Researcher: The target is UPF0235 protein DCR71_04990, from Dehalococcoidia.

Target sequence: MPLDLQNTDESHAKIAVQITPSASKNEVIGMQNDVLRIKISAPPVKGKANKELIDYLSHLLGISKDRLDIIKGHTSKNKLISIEGLSKISVLEKILSDTTR

Starting nanobody, numbered sequentially along the chain: QVQLQESGGGLVQAGGSLRLSCAASGTTDRIPLSGWYRQAPGKEREFVATINRKGLTLYADSVKGRFTISRDNAKNTVYLQMNSLKPEDTAVYYCAVRVRISDSPGDLRDYWGQGTQVTVSS

Predicted starting complex, target first:
Amino acid sequence: MPLDLQNTDESHAKIAVQITPSASKNEVIGMQNDVLRIKISAPPVKGKANKELIDYLSHLLGISKDRLDIIKGHTSKNKLISIEGLSKISVLEKILSDTTR
Amino acid sequence: QVQLQESGGGLVQAGGSLRLSCAASGTTDRIPLSGWYRQAPGKEREFVATINRKGLTLYADSVKGRFTISRDNAKNTVYLQMNSLKPEDTAVYYCAVRVRISDSPGDLRDYWGQGTQVTVSS
């Protein structure tokens, strides 16, 4: 399979992320030990950082927010995100494509 | 719009090294992602490595620690340094780039090279 040209969306990708909340902007800053490091422009209170993370990933991936779910780490900087209908490699390639702006 | 020219393949003994190059020409100012893929006989093409414009890299587990992807923006060229080669690395290696064709989100197009053969003998 070349880049992410698959039209089969039934898989769920699980992506480990580490967020840095209260940043000046949303930004993917790297990947280390298979963990995607992301700055989030919302504070880590009352679910605001979680909402902003999901909004940001929805934008980067070009998919509806209801296909994204935080399945572990709701109150932690270290989170596991489920993405419906994409493979893990497809998700990571899409995220990396949008970080060149 | 984008033409890719691969080089650097060949025959090498196990434990050896090769460096693949992929020179891009044409409309190259909007390439957010470049990468290497490989296909062994009778197998599906598989991901090897990618690099984005900020230098962020991603590798297949089978090549981590042995292969390094890098980029020279002045030459519009992407490299794959392959060290500690194994017979199971034998494949046709393809360079690919993802090009942004408009400012619309998700308006991206993939271009592929013709492939270069890498053969690792035991």

Modeller: All structures and binding effects here are computed estimates that no experiment has tested.

Researcher: What does the binder edit L58M, in CDR2, do?

Modeller: L58 has no contacts I can trust, because the starting design cannot be placed reliably on the target. The modelled interaction gets weaker. The mutant's placement is just as uncertain, so contacts offer no explanation, and the start remains the baseline.

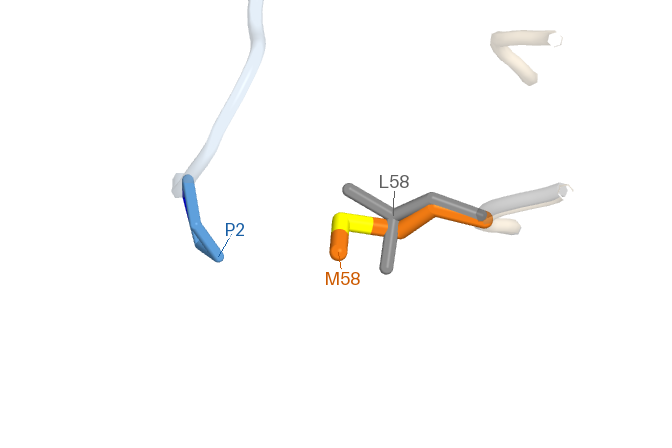
Close-up of L58M with target P2; the close-ups show the old side chain in gray, the new one in orange and target residues in blue. Throughout, dashed lines are the polar contacts of just the one model drawn; the discussion ignores those that don't recur across predictions.

Researcher: What about R98L and R100L together, in CDR3?

Modeller: Neither arginine has a known partner. Exchanging both positive charges for hydrophobic side chains weakens the modelled interaction. The pose stays unresolved, and the effects of the two edits cannot be separated.

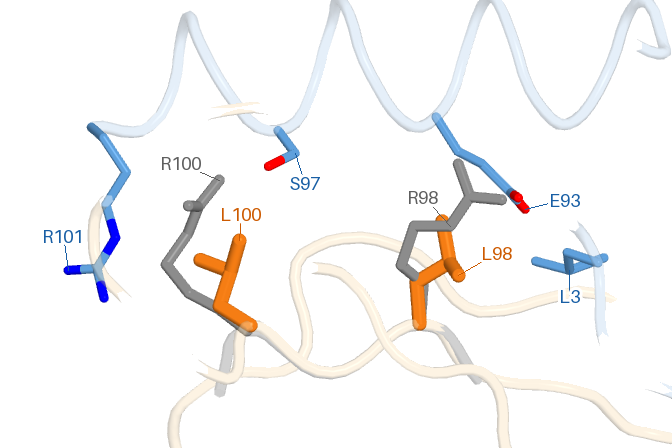
R98L and R100L, with target L3, E93, S97 and R101.

Researcher: And N52G, in CDR2?

Modeller: The surroundings of N52 are undefined in the baseline. With glycine, the modelled interaction is weaker. Removing the side chain loosens the backbone, but without a dependable pose I cannot say whether that matters.

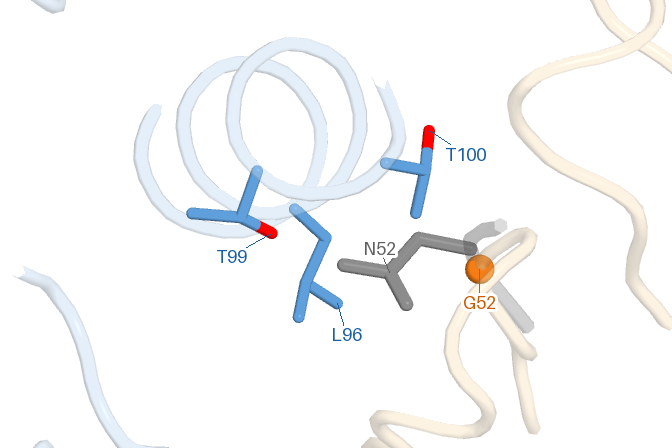
N52G, with target L96, T99 and T100.

Researcher: Suppose CDR3 takes R98M and R100K.

Modeller: These are the same arginines, still without assignable contacts. This mutant has a weaker modelled interaction than the baseline. It keeps a positive charge at 100, but yields no trustworthy complex to interpret.

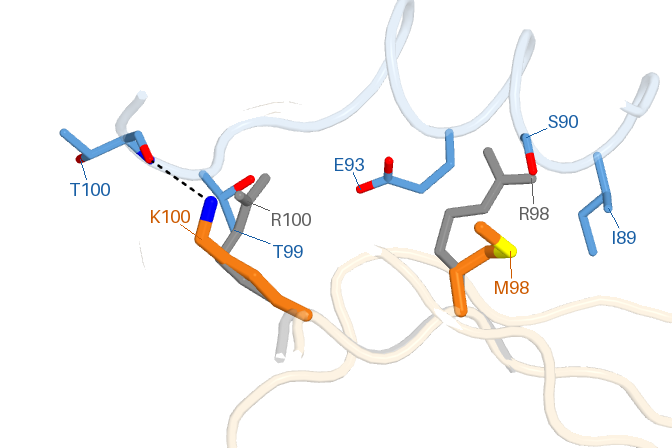
R98M and R100K, with target I89, S90, E93, T99 and T100.

Researcher: How does N52L compare?

Modeller: N52 still has no established partner, and the modelled interaction weakens. Leucine is similar in size but lacks the amide's hydrogen-bonding groups. The binding position remains too uncertain to tie that to the result.

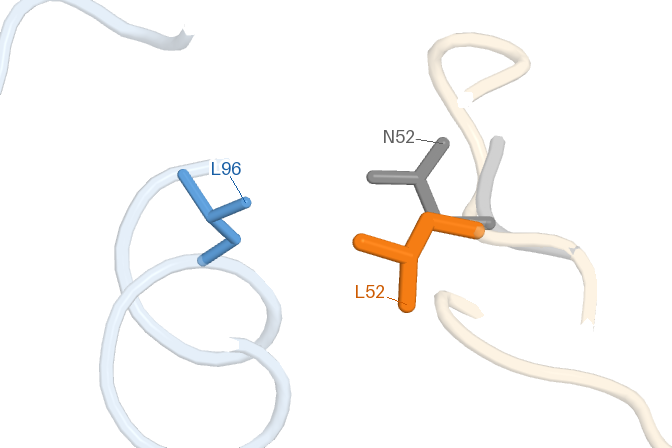
N52L, with target L96.

Researcher: What if L58M is combined with R98K?

Modeller: Neither L58 nor R98 has reliable contacts to begin with. Together, the edits make the modelled interaction stronger, and this mutant becomes the baseline. A credible pose now appears: binder M58 rests against target L92 and L96, while binder K98 meets target L3 and E93. Flexible methionine plausibly suits the leucine patch, and lysine complements the acidic glutamate. L58M alone did not help and R98K is never tried alone, so the credit belongs to the pair.

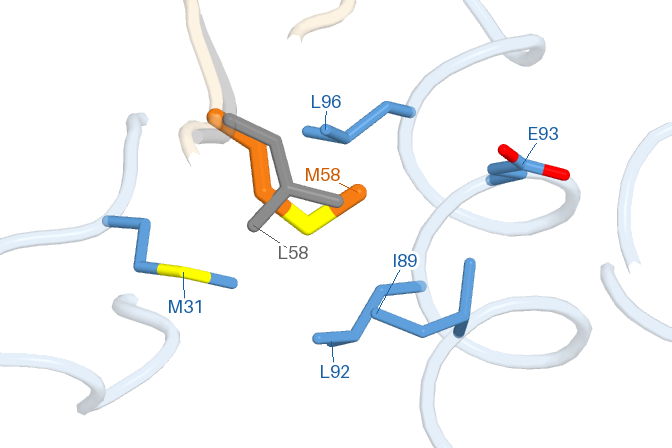
L58M, with target M31, I89, L92, E93 and L96.

Researcher: From there, what happens with N52R in CDR2 and D110S in CDR3?

Modeller: Binder N52 lies against target L96 and hydrogen-bonds to its backbone. Binder D110 touches target P2 and hydrogen-bonds to the backbone of L3. The modelled interaction becomes much weaker, and the pose is no longer dependable. Arginine may be too long for the short reach to L96, and serine may miss the L3 backbone, but either edit or both could be responsible.

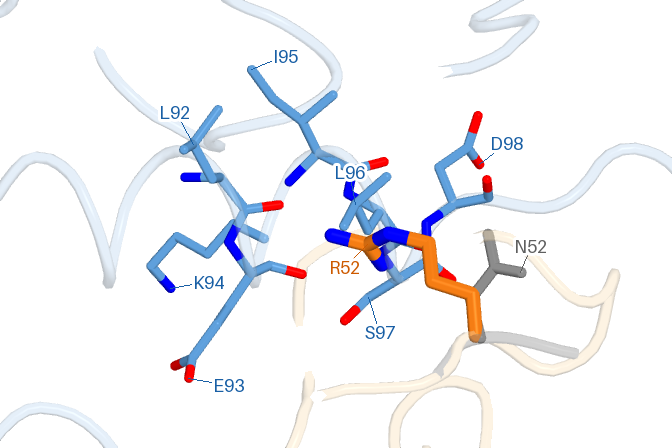
N52R, with the target stretch from L92 to D98.

Researcher: What does R53H do in CDR2?

Modeller: In the baseline, R53 leans on target T99. Histidine gives a weaker modelled interaction. It only grazes target D98, which suggests that the shorter ring cannot reproduce the reach of arginine. We keep R53.

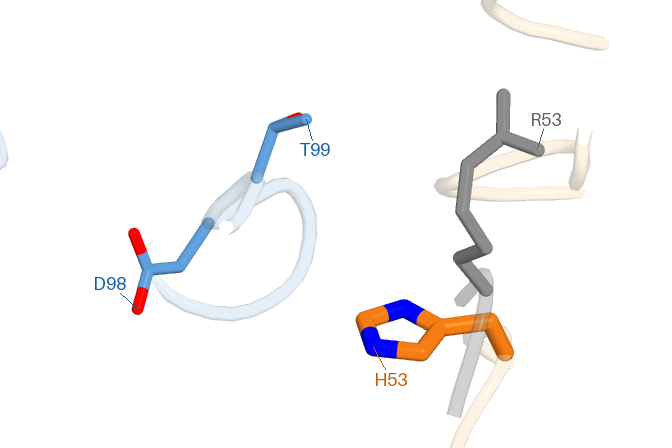
R53H, with target D98 and T99.

Researcher: And L56I, in the same loop?

Modeller: L56 sits against target I29, G30 and L96. The modelled interaction gets stronger, so I56 joins the baseline. Isoleucine keeps those neighbours and adds target V28. Binder K54 also gains a hydrogen bond to the V28 backbone, although framework Y37 loses its contact with target L3. Branching nearer the backbone probably fits the target's strand better and helps seat CDR2 along it.

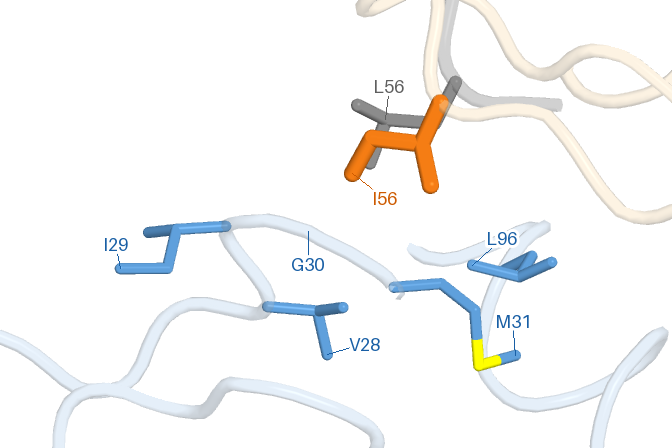
L56I, with target V28, I29, G30, M31 and L96.

Researcher: How about D103E, in CDR3?

Modeller: D103 has no persistent contact with the target. The modelled interaction is essentially unchanged. Glutamate finds no steady partner either, so its extra length seems to add little. Binder I56 loses contact with target V28 and I29 in this model, a shift the edit does not readily explain. The baseline keeps D103.

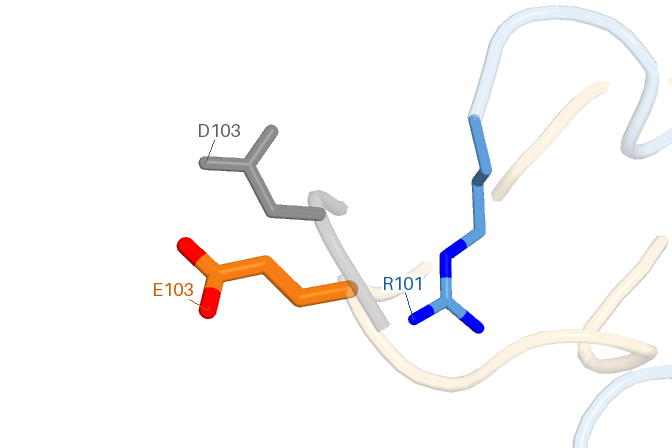
D103E, with target R101.

Researcher: What follows from I56S?

Modeller: I56 covers target V28, I29, G30 and L96. With serine, the modelled interaction is far weaker and the binder has no reliable placement. A small polar side chain probably leaves bare the hydrophobic surface that leucine and isoleucine can both cover.

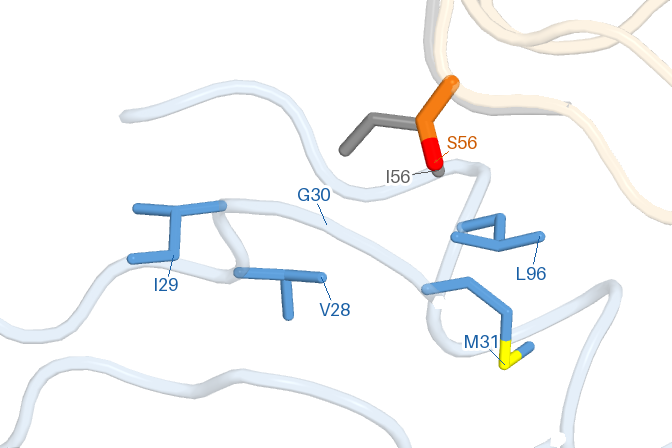
I56S, with target V28, I29, G30, M31 and L96.

Researcher: And N52D by itself?

Modeller: N52 still touches target L96 and hydrogen-bonds to its backbone. The modelled interaction weakens sharply, and confidence in the pose goes with it. Aspartate has nearly the same shape, but is charged and cannot donate a side-chain hydrogen bond. I infer that a compact, neutral donor suits this spot, probably facing the backbone carbonyl. That is consistent with the glycine, leucine and arginine mutants, though they are less clean tests.

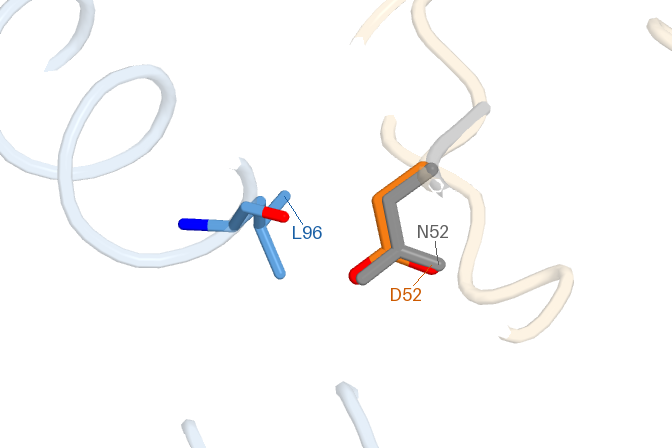
N52D, with target L96.

Researcher: In CDR1, what does L33A do?

Modeller: Binder L33 rests on target E93 and L96. Trimming it to alanine makes the modelled interaction much weaker and leaves the pose uncertain. Those target residues lie about a helical turn apart, and a methyl group is probably too small to span them.

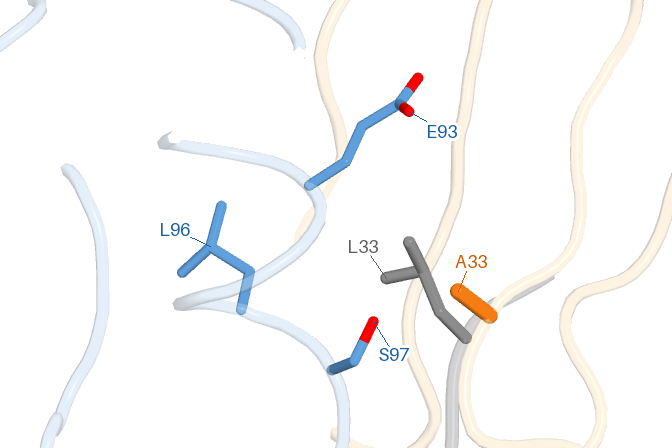
L33A, with target E93, L96 and S97.

Researcher: What about K98S, in CDR3?

Modeller: K98 lies alongside target E93 and forms a salt bridge with it. This mutant's modelled interaction is far weaker, with no convincing pose. Serine has neither the length nor the charge to replace that pairing. Charge alone may not suffice, however, since arginine here gave no reliable pose even alongside M58. The particular fit of lysine seems to matter.

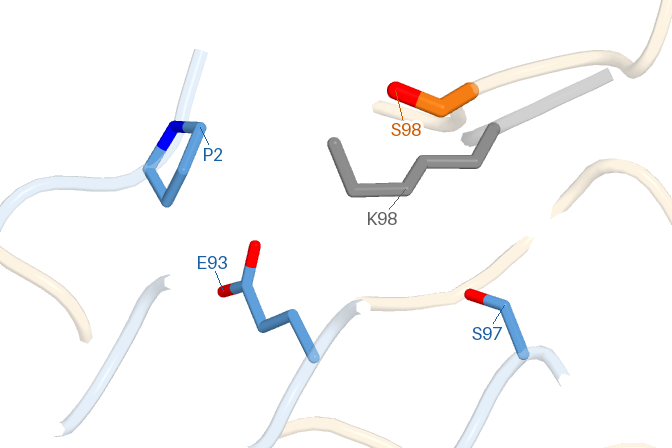
K98S, with target P2, E93 and S97.

Researcher: Further along CDR3, how does L108I fare?

Modeller: L108 just brushes target S97. The modelled interaction gets weaker. Isoleucine makes no lasting target contact, perhaps because its branching changes its reach or the loop's shape, though so faint a contact is a thin explanation. The same swap helped at 56, so its value depends on the surroundings.

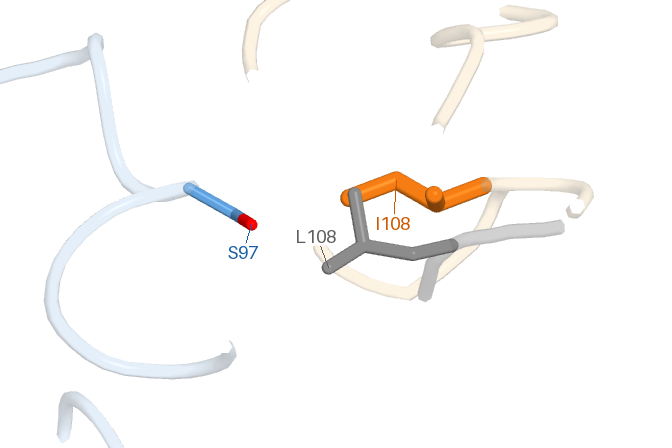
L108I, with target S97.

Researcher: And D110V, also in CDR3?

Modeller: In the current baseline, D110 no longer holds a steady target contact. Valine weakens the modelled interaction. It has no regular partner either, while the backbone of binder G106 gains a hydrogen bond to target K94. These contacts do not account for the loss, and D110 stays.

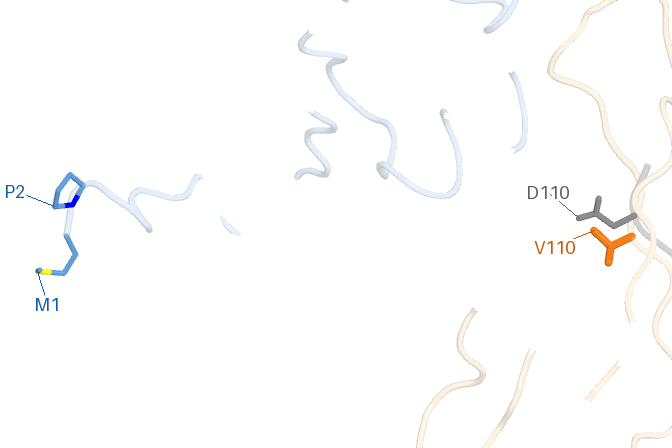
D110V, with target M1 and P2.

Researcher: What happens with I56Y?

Modeller: I56 is still nestled against target V28, I29, G30 and L96. A much weaker modelled interaction results, and the binder's position becomes doubtful. Tyrosine's ring and hydroxyl may be too bulky for this space. Taken with the serine, leucine and isoleucine results, that points to a medium-sized aliphatic side chain.

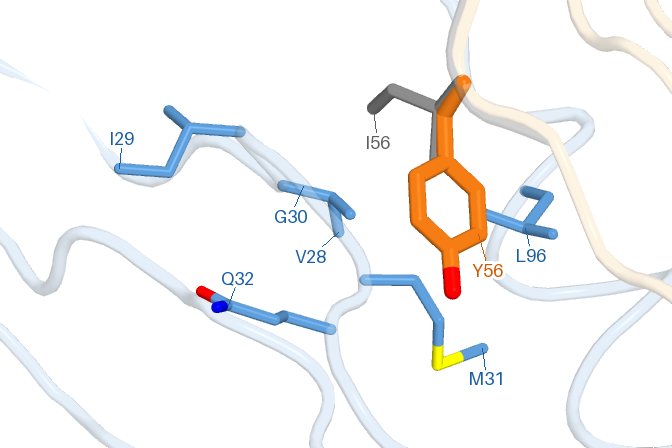
I56Y, with target V28, I29, G30, M31, Q32 and L96.

Researcher: How about P32K, in CDR1?

Modeller: Binder P32 touches target S97. The modelled interaction stays about the same. Lysine keeps that contact, and binder R100 gains a salt bridge with target D98 but loses a hydrogen bond to the S97 backbone. Binder L33 also parts from target L96, and binder R53 from target T99. The gain and losses may roughly cancel. The baseline retains proline.

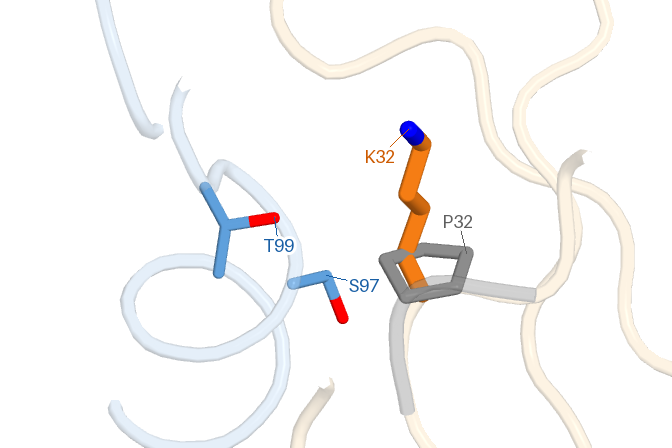
P32K, with target S97 and T99.

Researcher: What does G106A do in CDR3?

Modeller: G106 makes only glancing contact with target L60. With alanine the modelled interaction gets stronger, and the edit is kept. A106 lightly touches target H59, L60, L61 and G62, at the end of a helix. The methyl group may fill a little space and restrain the loop, though such light contacts leave the reason uncertain.

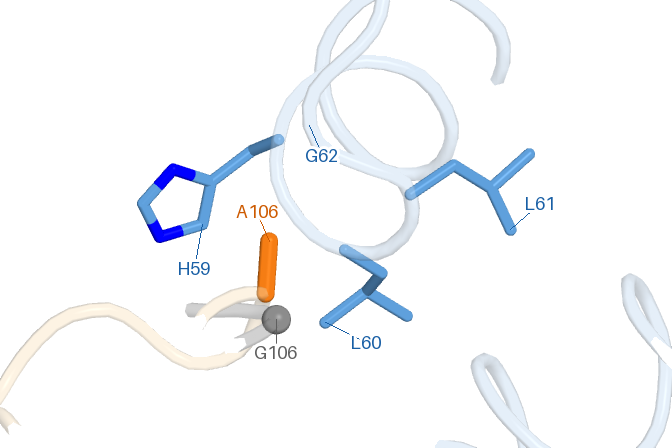
G106A, with target H59, L60, L61 and G62.

Researcher: Which design comes out best overall?

Modeller: The one carrying L56I, L58M, R98K and G106A. Its modelled interaction is far stronger than the start's, and its interface is predicted with confidence.

Final sequence: QVQLQESGGGLVQAGGSLRLSCAASGTTDRIPLSGWYRQAPGKEREFVATINRKGITMYADSVKGRFTISRDNAKNTVYLQMNSLKPEDTAVYYCAVKVRISDSPADLRDYWGQGTQVTVSS

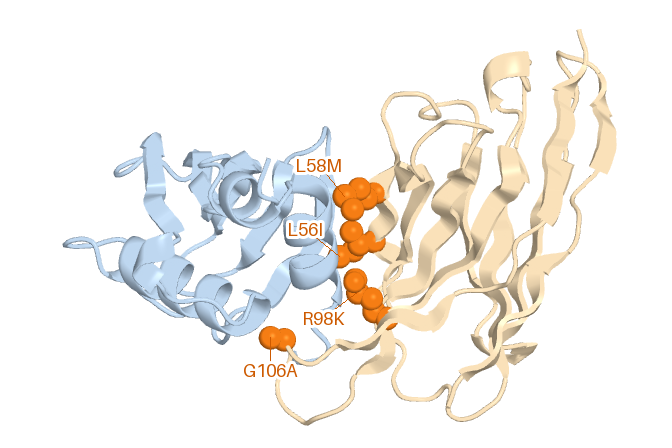
The whole final complex, with the target in pale blue, the binder in pale orange and the side chains that differ from the start as orange spheres.

Researcher: So what does this target want from a binder?

Modeller: The predictions favor covering the target helix around L92, E93 and L96, together with the neighbouring strand from V28 to M31. The binder does this with medium-sized hydrophobic side chains: isoleucine at 56 along the strand, methionine at 58 against target M31, L92 and L96, and leucine at 33 on the helix. They also favor well-matched polar partners, namely asparagine at 52 for the target's L96 backbone and lysine at 98 for its E93. Around the edge, they prefer arginine at 53, alanine at 106, leucine at 108 and aspartate at 110 to the alternatives tried.

Other contacts appear in the final model but are untested by edits. Binder Y37 hydrogen-bonds to target E93, F47 meets target I89, and P105 meets target H59 and L60. Binder K54 and K64 form salt bridges with target E27 and D34 respectively, while binder D61 sits near the like charge of D34.

The changes to avoid, going by the predictions, are shrinking 33, putting a small polar or large aromatic residue at 56, swapping the amide at 52 for an acid, and stripping the length and charge from 98.